Target, a ribosomal protein/NADH dehydrogenase domain-containing protein from Theileria orientalis (possibly a single domain): MIHPRRLDRIIHASPLSLKYISKVTLRFSNENKLAKSFVRDYFPLMAHENPHIQFHNKCVENKPEHCVIHLEDGSSRVFNLRFYLYPQQLMQRILDLNDD

Starting design, a 91-residue minibinder: SKEEKEKEAKRRFIYFLFLFGPSKNELQILLGNPKEAQKVLKRVMEESYEKTKALMETASGEDRKFLEKRIRMLERAMASGEYLKIYEKYQ

The predicted pose of the binder on its target:
């Protein structure tokens, strides 16, 4: 397991600016290791650089597992967690919203 | 300038880490051992390519467009060795 501070050192060289995002909601089952890893590893990194973002977790069973990104303009985007093989890919998808 | 080019290379290296999805353990190898880093990046890229192709079988709409974009980037990187150039620049 990579120590969180080593990952921080990589990210600090290219800060994660997410000014366009107001809230991140993750819906996942207790069995979803990818989602748990994303919350553990990436929520602190995002929050450190973006204190304006609200973060929410919801435990769901037998329902689609989603990451919902609420944008500052009031719209939202929904990412189905099944299409992400690694937590880093979900983070990249969120960063890609900045390039629209 | 040389400083601006180095910052851009560092950003592209971090982007590759997010795009190809190395695990925390693989990331640790990438940061500490350049020869092992190349093997890990190659393995992760090939795994991501095959798994993404499988996911596309059931994807549609925006999900499919996202996966198609990932496939195109993986194919370009695999064919050109571009990820090696970015990694060398960052070293």
């Amino acid at each position: 397991m990579i120590h969180p501070r080593r990952l921080d050192r990589i990210i600090h060289a290219s800060p994660l600016s997410l000014k366009y995002i107001s809230k991140v909601t993750l819906r996942f089952s207790n069995e979803n290791k990818l989602a748990k890893s994303f919350v553990r590893d990436y929520f602190p990194l995002m929050a450190h650089e973006n204190p304006h973002i609200q973060f929410h977790n919801k435990c769901v069973e037998n329902k689609p597992e989603h990451c919902v990104i609420h944008l500052e303009d009031g719209s939202s985007r929904v990412f189905n967690l099944r299409f992400y093989l690694y937590p880093q890919q979900l983070m990249q998808r969120i960063l890609d919203l900045n390039d629209d | 300038s040389k400083e601006e080019k180095e910052k851009e290379a560092k950003r592209r290296f971090i982007y590759f880490l997010f795009l190809f999805g190395p695990s925390k353990n693989e990331l640790q190898i990438l940061l500490g051992n350049p020869k092992e880093a190349q093997k890990v990046l190659k393995r992760v890229m090939e795994e991501s390519y095959e798994k993404t192709k499988a996911l596309m079988e059931t994807a549609s709409g925006e999900d499919r467009k996202f996966l198609e974009k990932r496939i195109r980037m993986l194919e370009r990187a695999m064919a050109s060795g571009e990820y090696l150039k970015i990694y060398e620049k960052y070293q």

The site had two main patches. Near the target's N-terminus, hydrophobic I2, L7, I10 and I11 met binder helices 1 and 2. The target's R82–Y86 loop met binder helices 3 and 4, beside a polar helical face formed by target Q88, Q89, Q92 and R93. Every structure and effect described here was computed, not measured.

## Design 1: L19K

Binder L19, in helix 1, grazed target Q89 and Q92. The swap to lysine left the predicted stability of the complex about unchanged. K19 brushed the same glutamines and target D96, probably too lightly for the opposite charges to matter. The starting design remained the current lead.

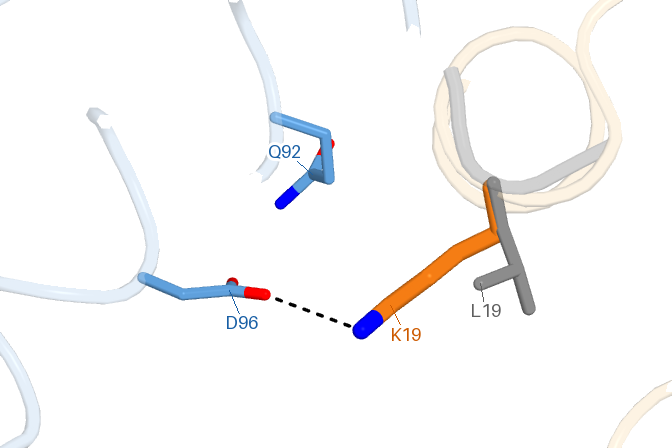
L19K beside target Q92 and D96, with the old side chain gray, the new one orange and target residues blue. Each close-up shows one of several predicted models, with close polar atoms joined by dashes; the text counts only contacts that most of the models share.

## Design 2: L19I

The same leucine, at the fringe of target Q89 and Q92, became isoleucine. This variant's predicted grip was hardly tighter or looser than before, and L19 stayed. I19 also just skimmed both glutamines, suggesting that side-chain shape mattered little here.

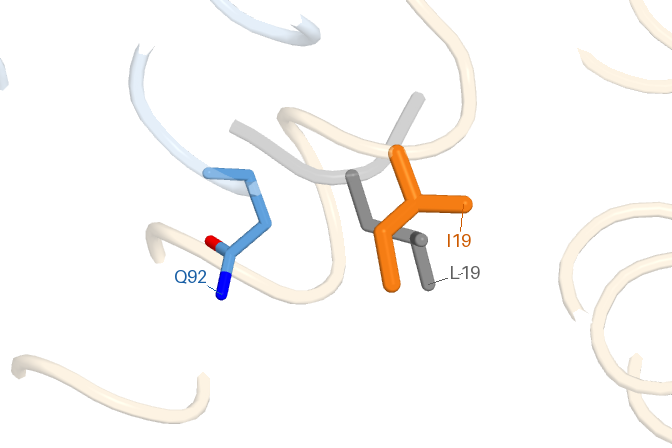
L19I beside target Q92.

## Design 3: K51M

Binder K51, in helix 3, lay against target L85. When methionine was modeled there, the complex was destabilized, so the swap was dropped. The binder could not be placed reliably, leaving only a guess that lysine's charged tip mattered as well as its hydrocarbon stem.

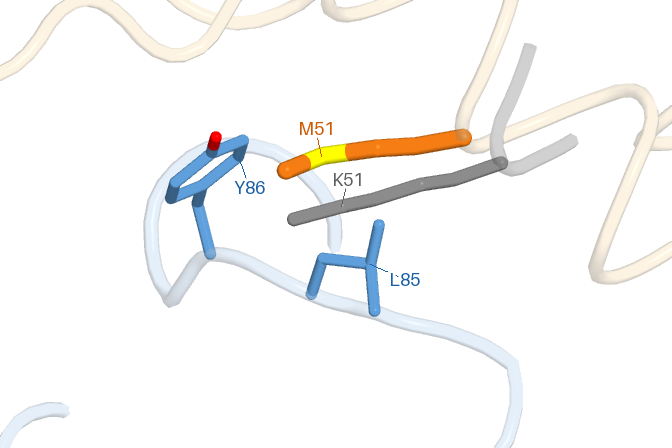
K51M with target L85 and Y86.

## Design 4: K69Y

Binder K69, in helix 4, made glancing contact with target D96. Tyrosine was predicted to destabilize the complex and was not kept. Its contacts were uncertain, but losing a positive charge near the aspartate may have contributed.

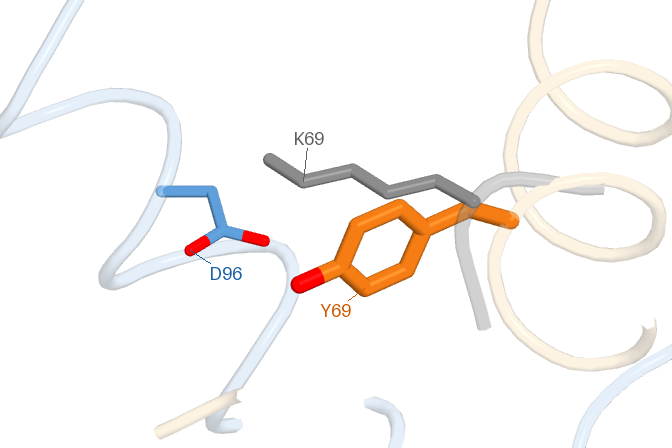
K69Y near target D96.

## Design 5: I14K

Binder I14, in helix 1, rested on target I10. The I14K variant's predicted grip was looser than before, and isoleucine stayed. No dependable pose emerged, though a charged group would plausibly suit this hydrophobic patch poorly.

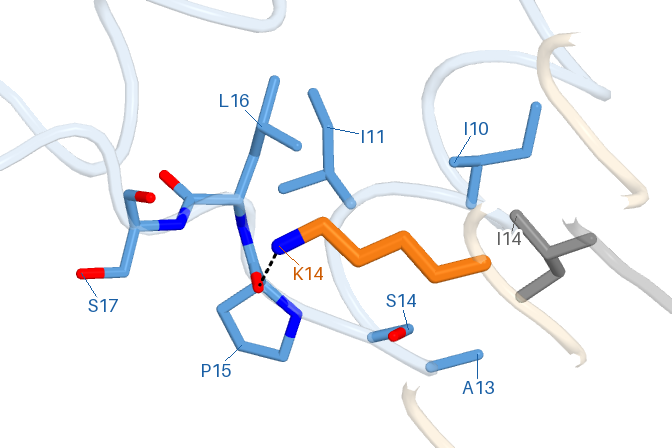
I14K with target I10, I11 and the stretch from A13 to S17.

## Design 6: F18Y

Binder F18, in helix 1, sat against target I11, Q88 and Q92. When F18Y was modeled, the complex was stabilized, and this became the current lead. Y18 still packed against I11 and Q88, while hydrogen-bonding to target Y42 and, through its backbone, to Q88. The hydroxyl probably added a polar anchor while preserving most of the ring's packing.

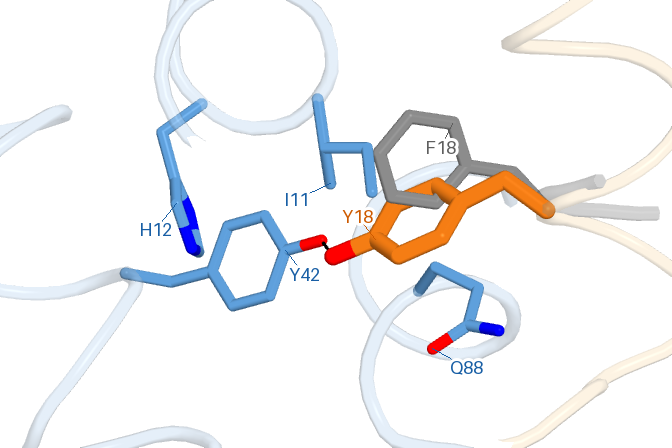
F18Y with target I11, H12, Y42 and Q88, the old binder laid onto the new pose.

## Design 7: L27F

Binder L27, in helix 2, leaned on target L7. Phenylalanine left the modeled complex about as stable as the current lead's and was not adopted. F27 still met L7. Binder Y15 gained contact with target I11 while binder I14 lost target I10, perhaps an even trade.

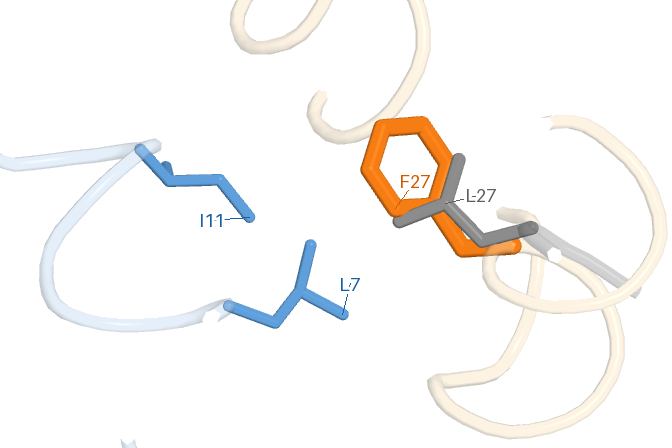
L27F with target L7 and I11.

## Design 8: G21K

Binder G21, in the loop after helix 1, lightly touched target Y86 and Q88. The G21K variant's predicted grip was far looser, so glycine stayed. The binding geometry was unresolved. A long side chain may not have fitted, or the loop may have needed glycine's backbone freedom.

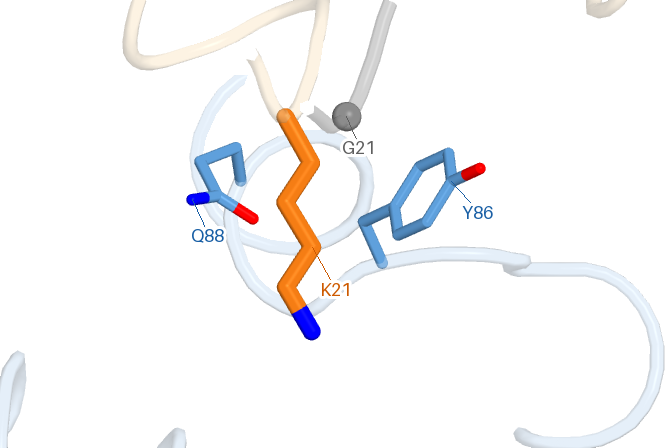
G21K with target Y86 and Q88.

## Design 9: F66Y

In the current lead, binder F66 of helix 4 contacted target Y84, Q89 and R93. Modeled with tyrosine, the complex was stabilized, making F18Y/F66Y the current lead. Y66 packed against Y84 and R93 but no longer Q89. No new bond explained the gain, although a hydroxyl may have suited these partly polar surroundings.

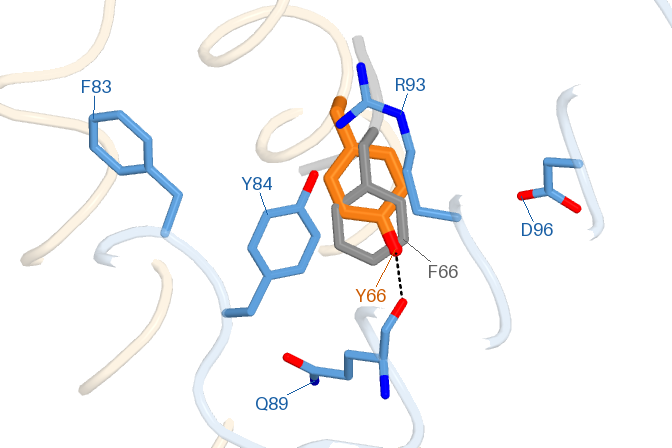
F66Y among target F83, Y84, Q89, R93 and D96.

## Design 10: A54K

Binder A54, in helix 3, had no lasting contact with the target. Lysine destabilized the predicted complex and was discarded. K54 found no steady partner either. Elsewhere, hydrogen bonds from binder Y15 to target Q92 and from the binder's Y18 backbone to target Q88 disappeared, as did binder Q28's packing against target M1. The effect therefore seemed indirect.

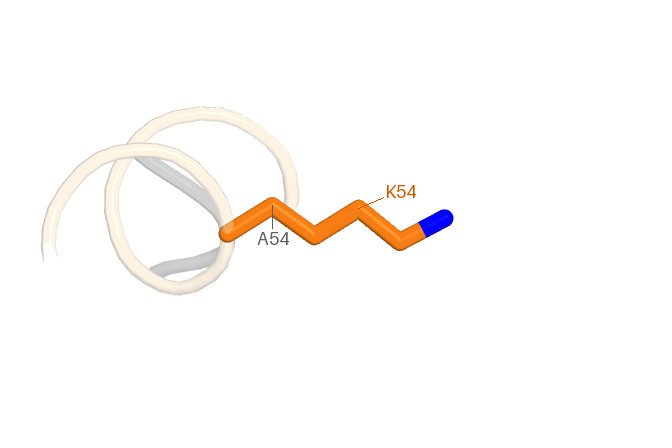
A54K, with no target residue close enough to draw.

## Design 11: L55D

Binder L55, in helix 3, spanned target F83 and L85. With aspartate there, the predicted grip was looser, and the current lead stood. D55 held only F83, and the binder shifted. Binder K51 hydrogen-bonded to the backbone of target R82 and binder E62 met target R77, but binder Y15 lost its bond to target Q92, and binder L19 left target Q88 and Q92. Aspartate was probably too short and polar to cover both hydrophobic residues.

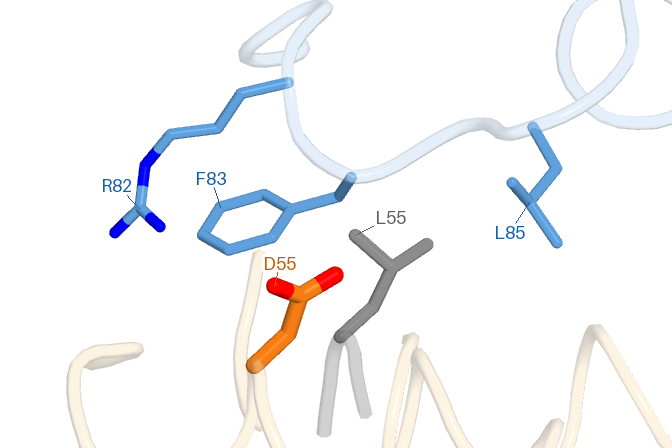
L55D with target R82, F83 and L85.

## Design 12: S48K

Binder S48, in helix 3, only just reached target L85 and Y86. When S48K was modeled, the complex was greatly destabilized, so serine stayed. K48 packed against Y86 and the backbone of binder G21 hydrogen-bonded to that residue, while binder L19 lost target Q88. These contacts did not explain so large a drop, though crowding was one possibility.

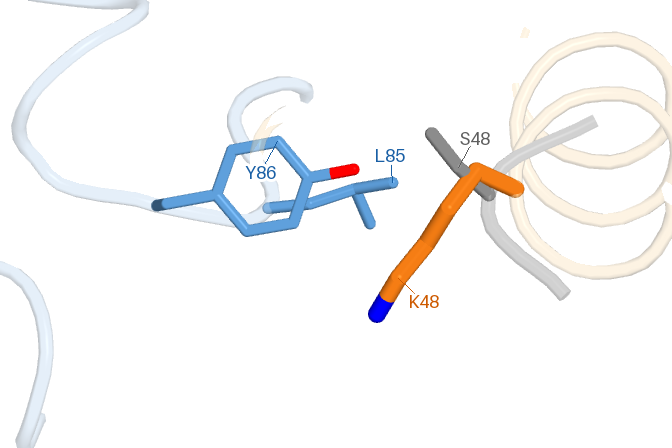
S48K with target L85 and Y86.

## Design 13: D63S

Binder D63, in helix 4, pressed against target F83. Serine was predicted to destabilize the complex severely and was not kept. S63 still met F83, but the binder moved: its Y15 lost both packing and hydrogen bonding with target Q92, and its Y18 came off target I11. Aspartate's charge may have helped set the binder's orientation.

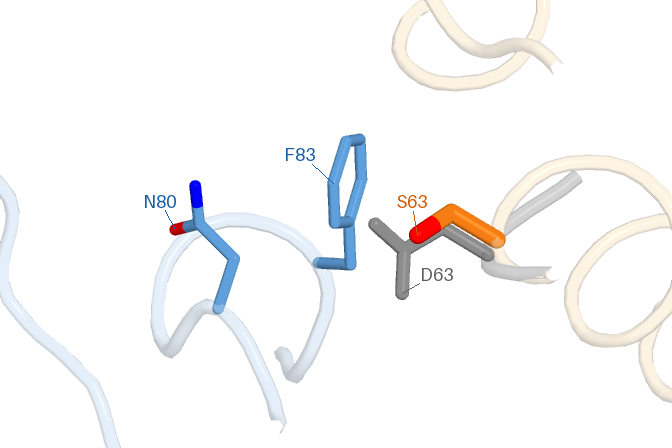
D63S with target N80 and F83.

## Design 14: L55I

Binder L55, lying across target F83 and L85, was swapped for its isomer. The variant's predicted grip was looser than the current lead's, and leucine stayed. I55 reached only F83, and binder I14 lost target I10. Since aspartate had also lost L85, leucine's shape appeared to matter beyond hydrophobicity alone.

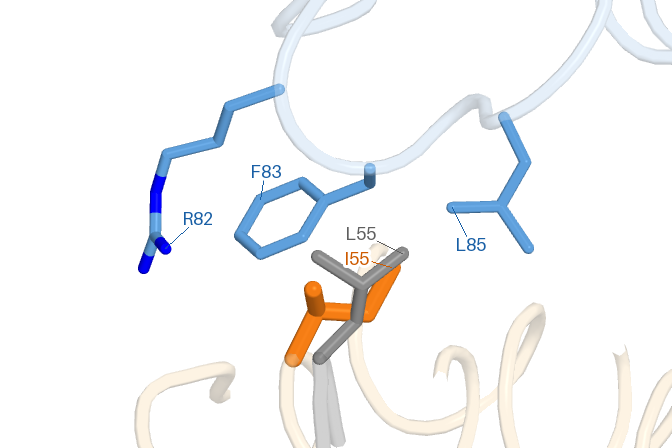
L55I with target R82, F83 and L85.

## Design 15: K51N

Binder K51, resting on target L85, became asparagine. The modeled complex was destabilized, and the swap was dropped. N51 kept the L85 contact, while binder Q28 lost target M1. The local contacts offered no explanation, but asparagine and methionine both removed a positive charge that may have been useful.

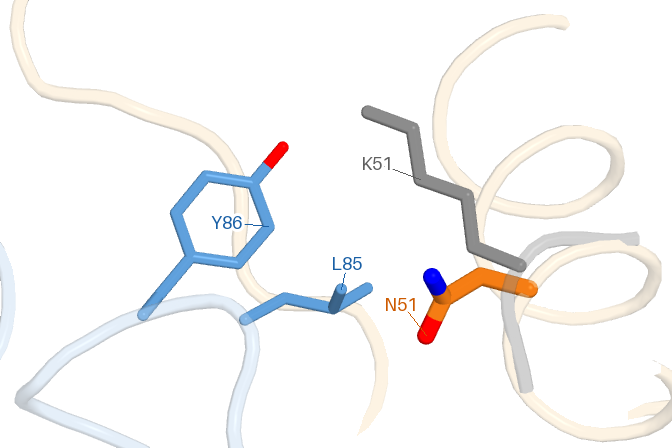
K51N with target L85 and Y86.

## Design 16: P22A

Binder P22, in the loop after helix 1, made no consistent target contact. Alanine stabilized the predicted complex, and F18Y/P22A/F66Y became the current lead. A22 likewise had no steady partner, but nearby binder L19 gained packing against target Q89. Releasing proline's backbone constraint may have let the end of helix 1 settle closer.

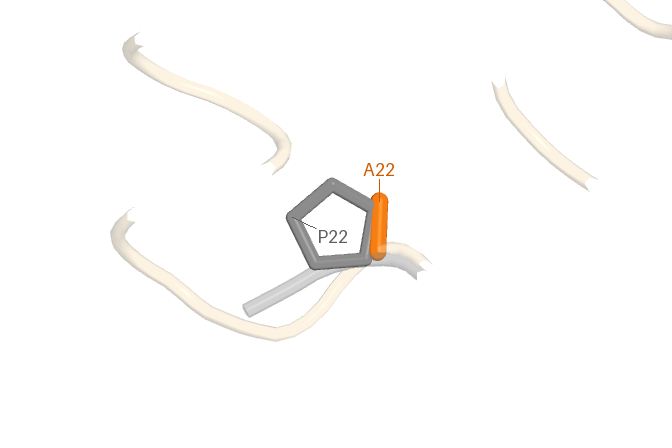
P22A, with no target residue near enough to draw.

## Design 17: R70Q

Binder R70, in helix 4, packed against target Q89 and hydrogen-bonded to it. The R70Q variant's predicted grip was tighter than before, and the swap was kept. Q70 merely brushed Q89, while binder Q28 gained packing against target I2. The local contacts did not account for the gain, but removing a positive charge from a helix facing target R93 may have eased repulsion.

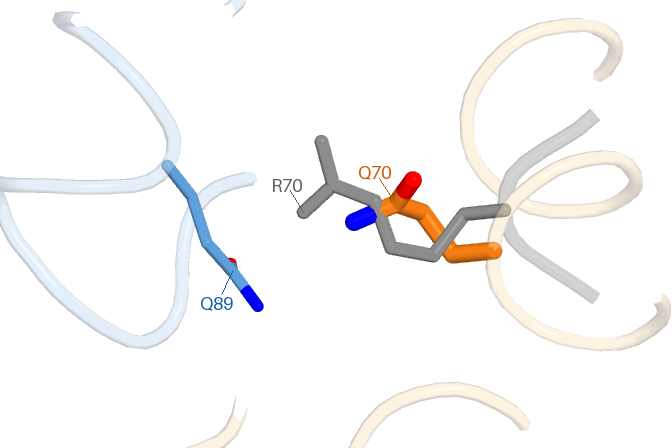
R70Q beside target Q89.

## The final design

The best design, F18Y/P22A/F66Y/R70Q, was predicted to bind far better than the start, and its interface was modeled with confidence.

Final sequence: SKEEKEKEAKRRFIYFLYLFGASKNELQILLGNPKEAQKVLKRVMEESYEKTKALMETASGEDRKYLEKQIRMLERAMASGEYLKIYEKYQ

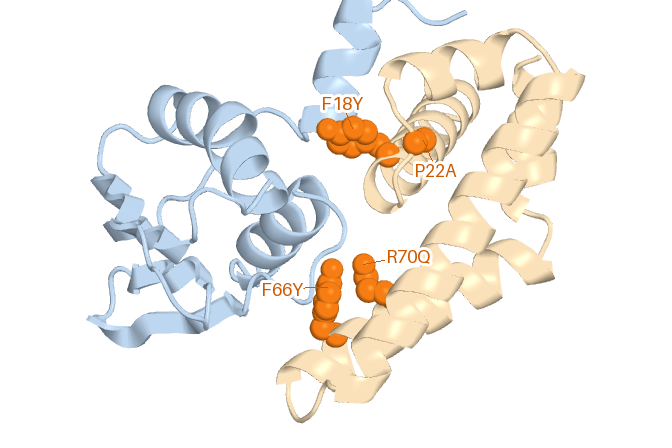
The whole final complex, with the target pale blue, the binder pale orange and the side chains changed by F18Y/P22A/F66Y/R70Q as orange spheres.

## What the predictions favored

Against the target's N-terminal patch, the predictions favored hydrophobic cover: binder I14 on target I10, binder L27 or phenylalanine on target L7, and binder L31 on target I2. Binder Y15 and Y18 linked this patch to target Q92 and Q88, respectively. Tyrosine outperformed phenylalanine at binder positions 18 and 66, although Y18's bond to target Y42 was not among the final contacts.

Around target F83 and L85, the favored binder residues were lysine at 51, leucine at 55 and aspartate at 63, with A59 and L67 adding packing. In the final model, binder D63 formed a salt bridge with target R93, a possible reason serine fared so poorly, and binder K24 formed another with target D8.

The predictions also preferred alanine over proline at binder position 22 and glutamine over arginine at 70, while position 19 tolerated both swaps tried. They argued against replacing binder K69 with tyrosine, and against putting lysine at binder I14, A54 and especially G21 or S48, where small residues lay close to target Y86.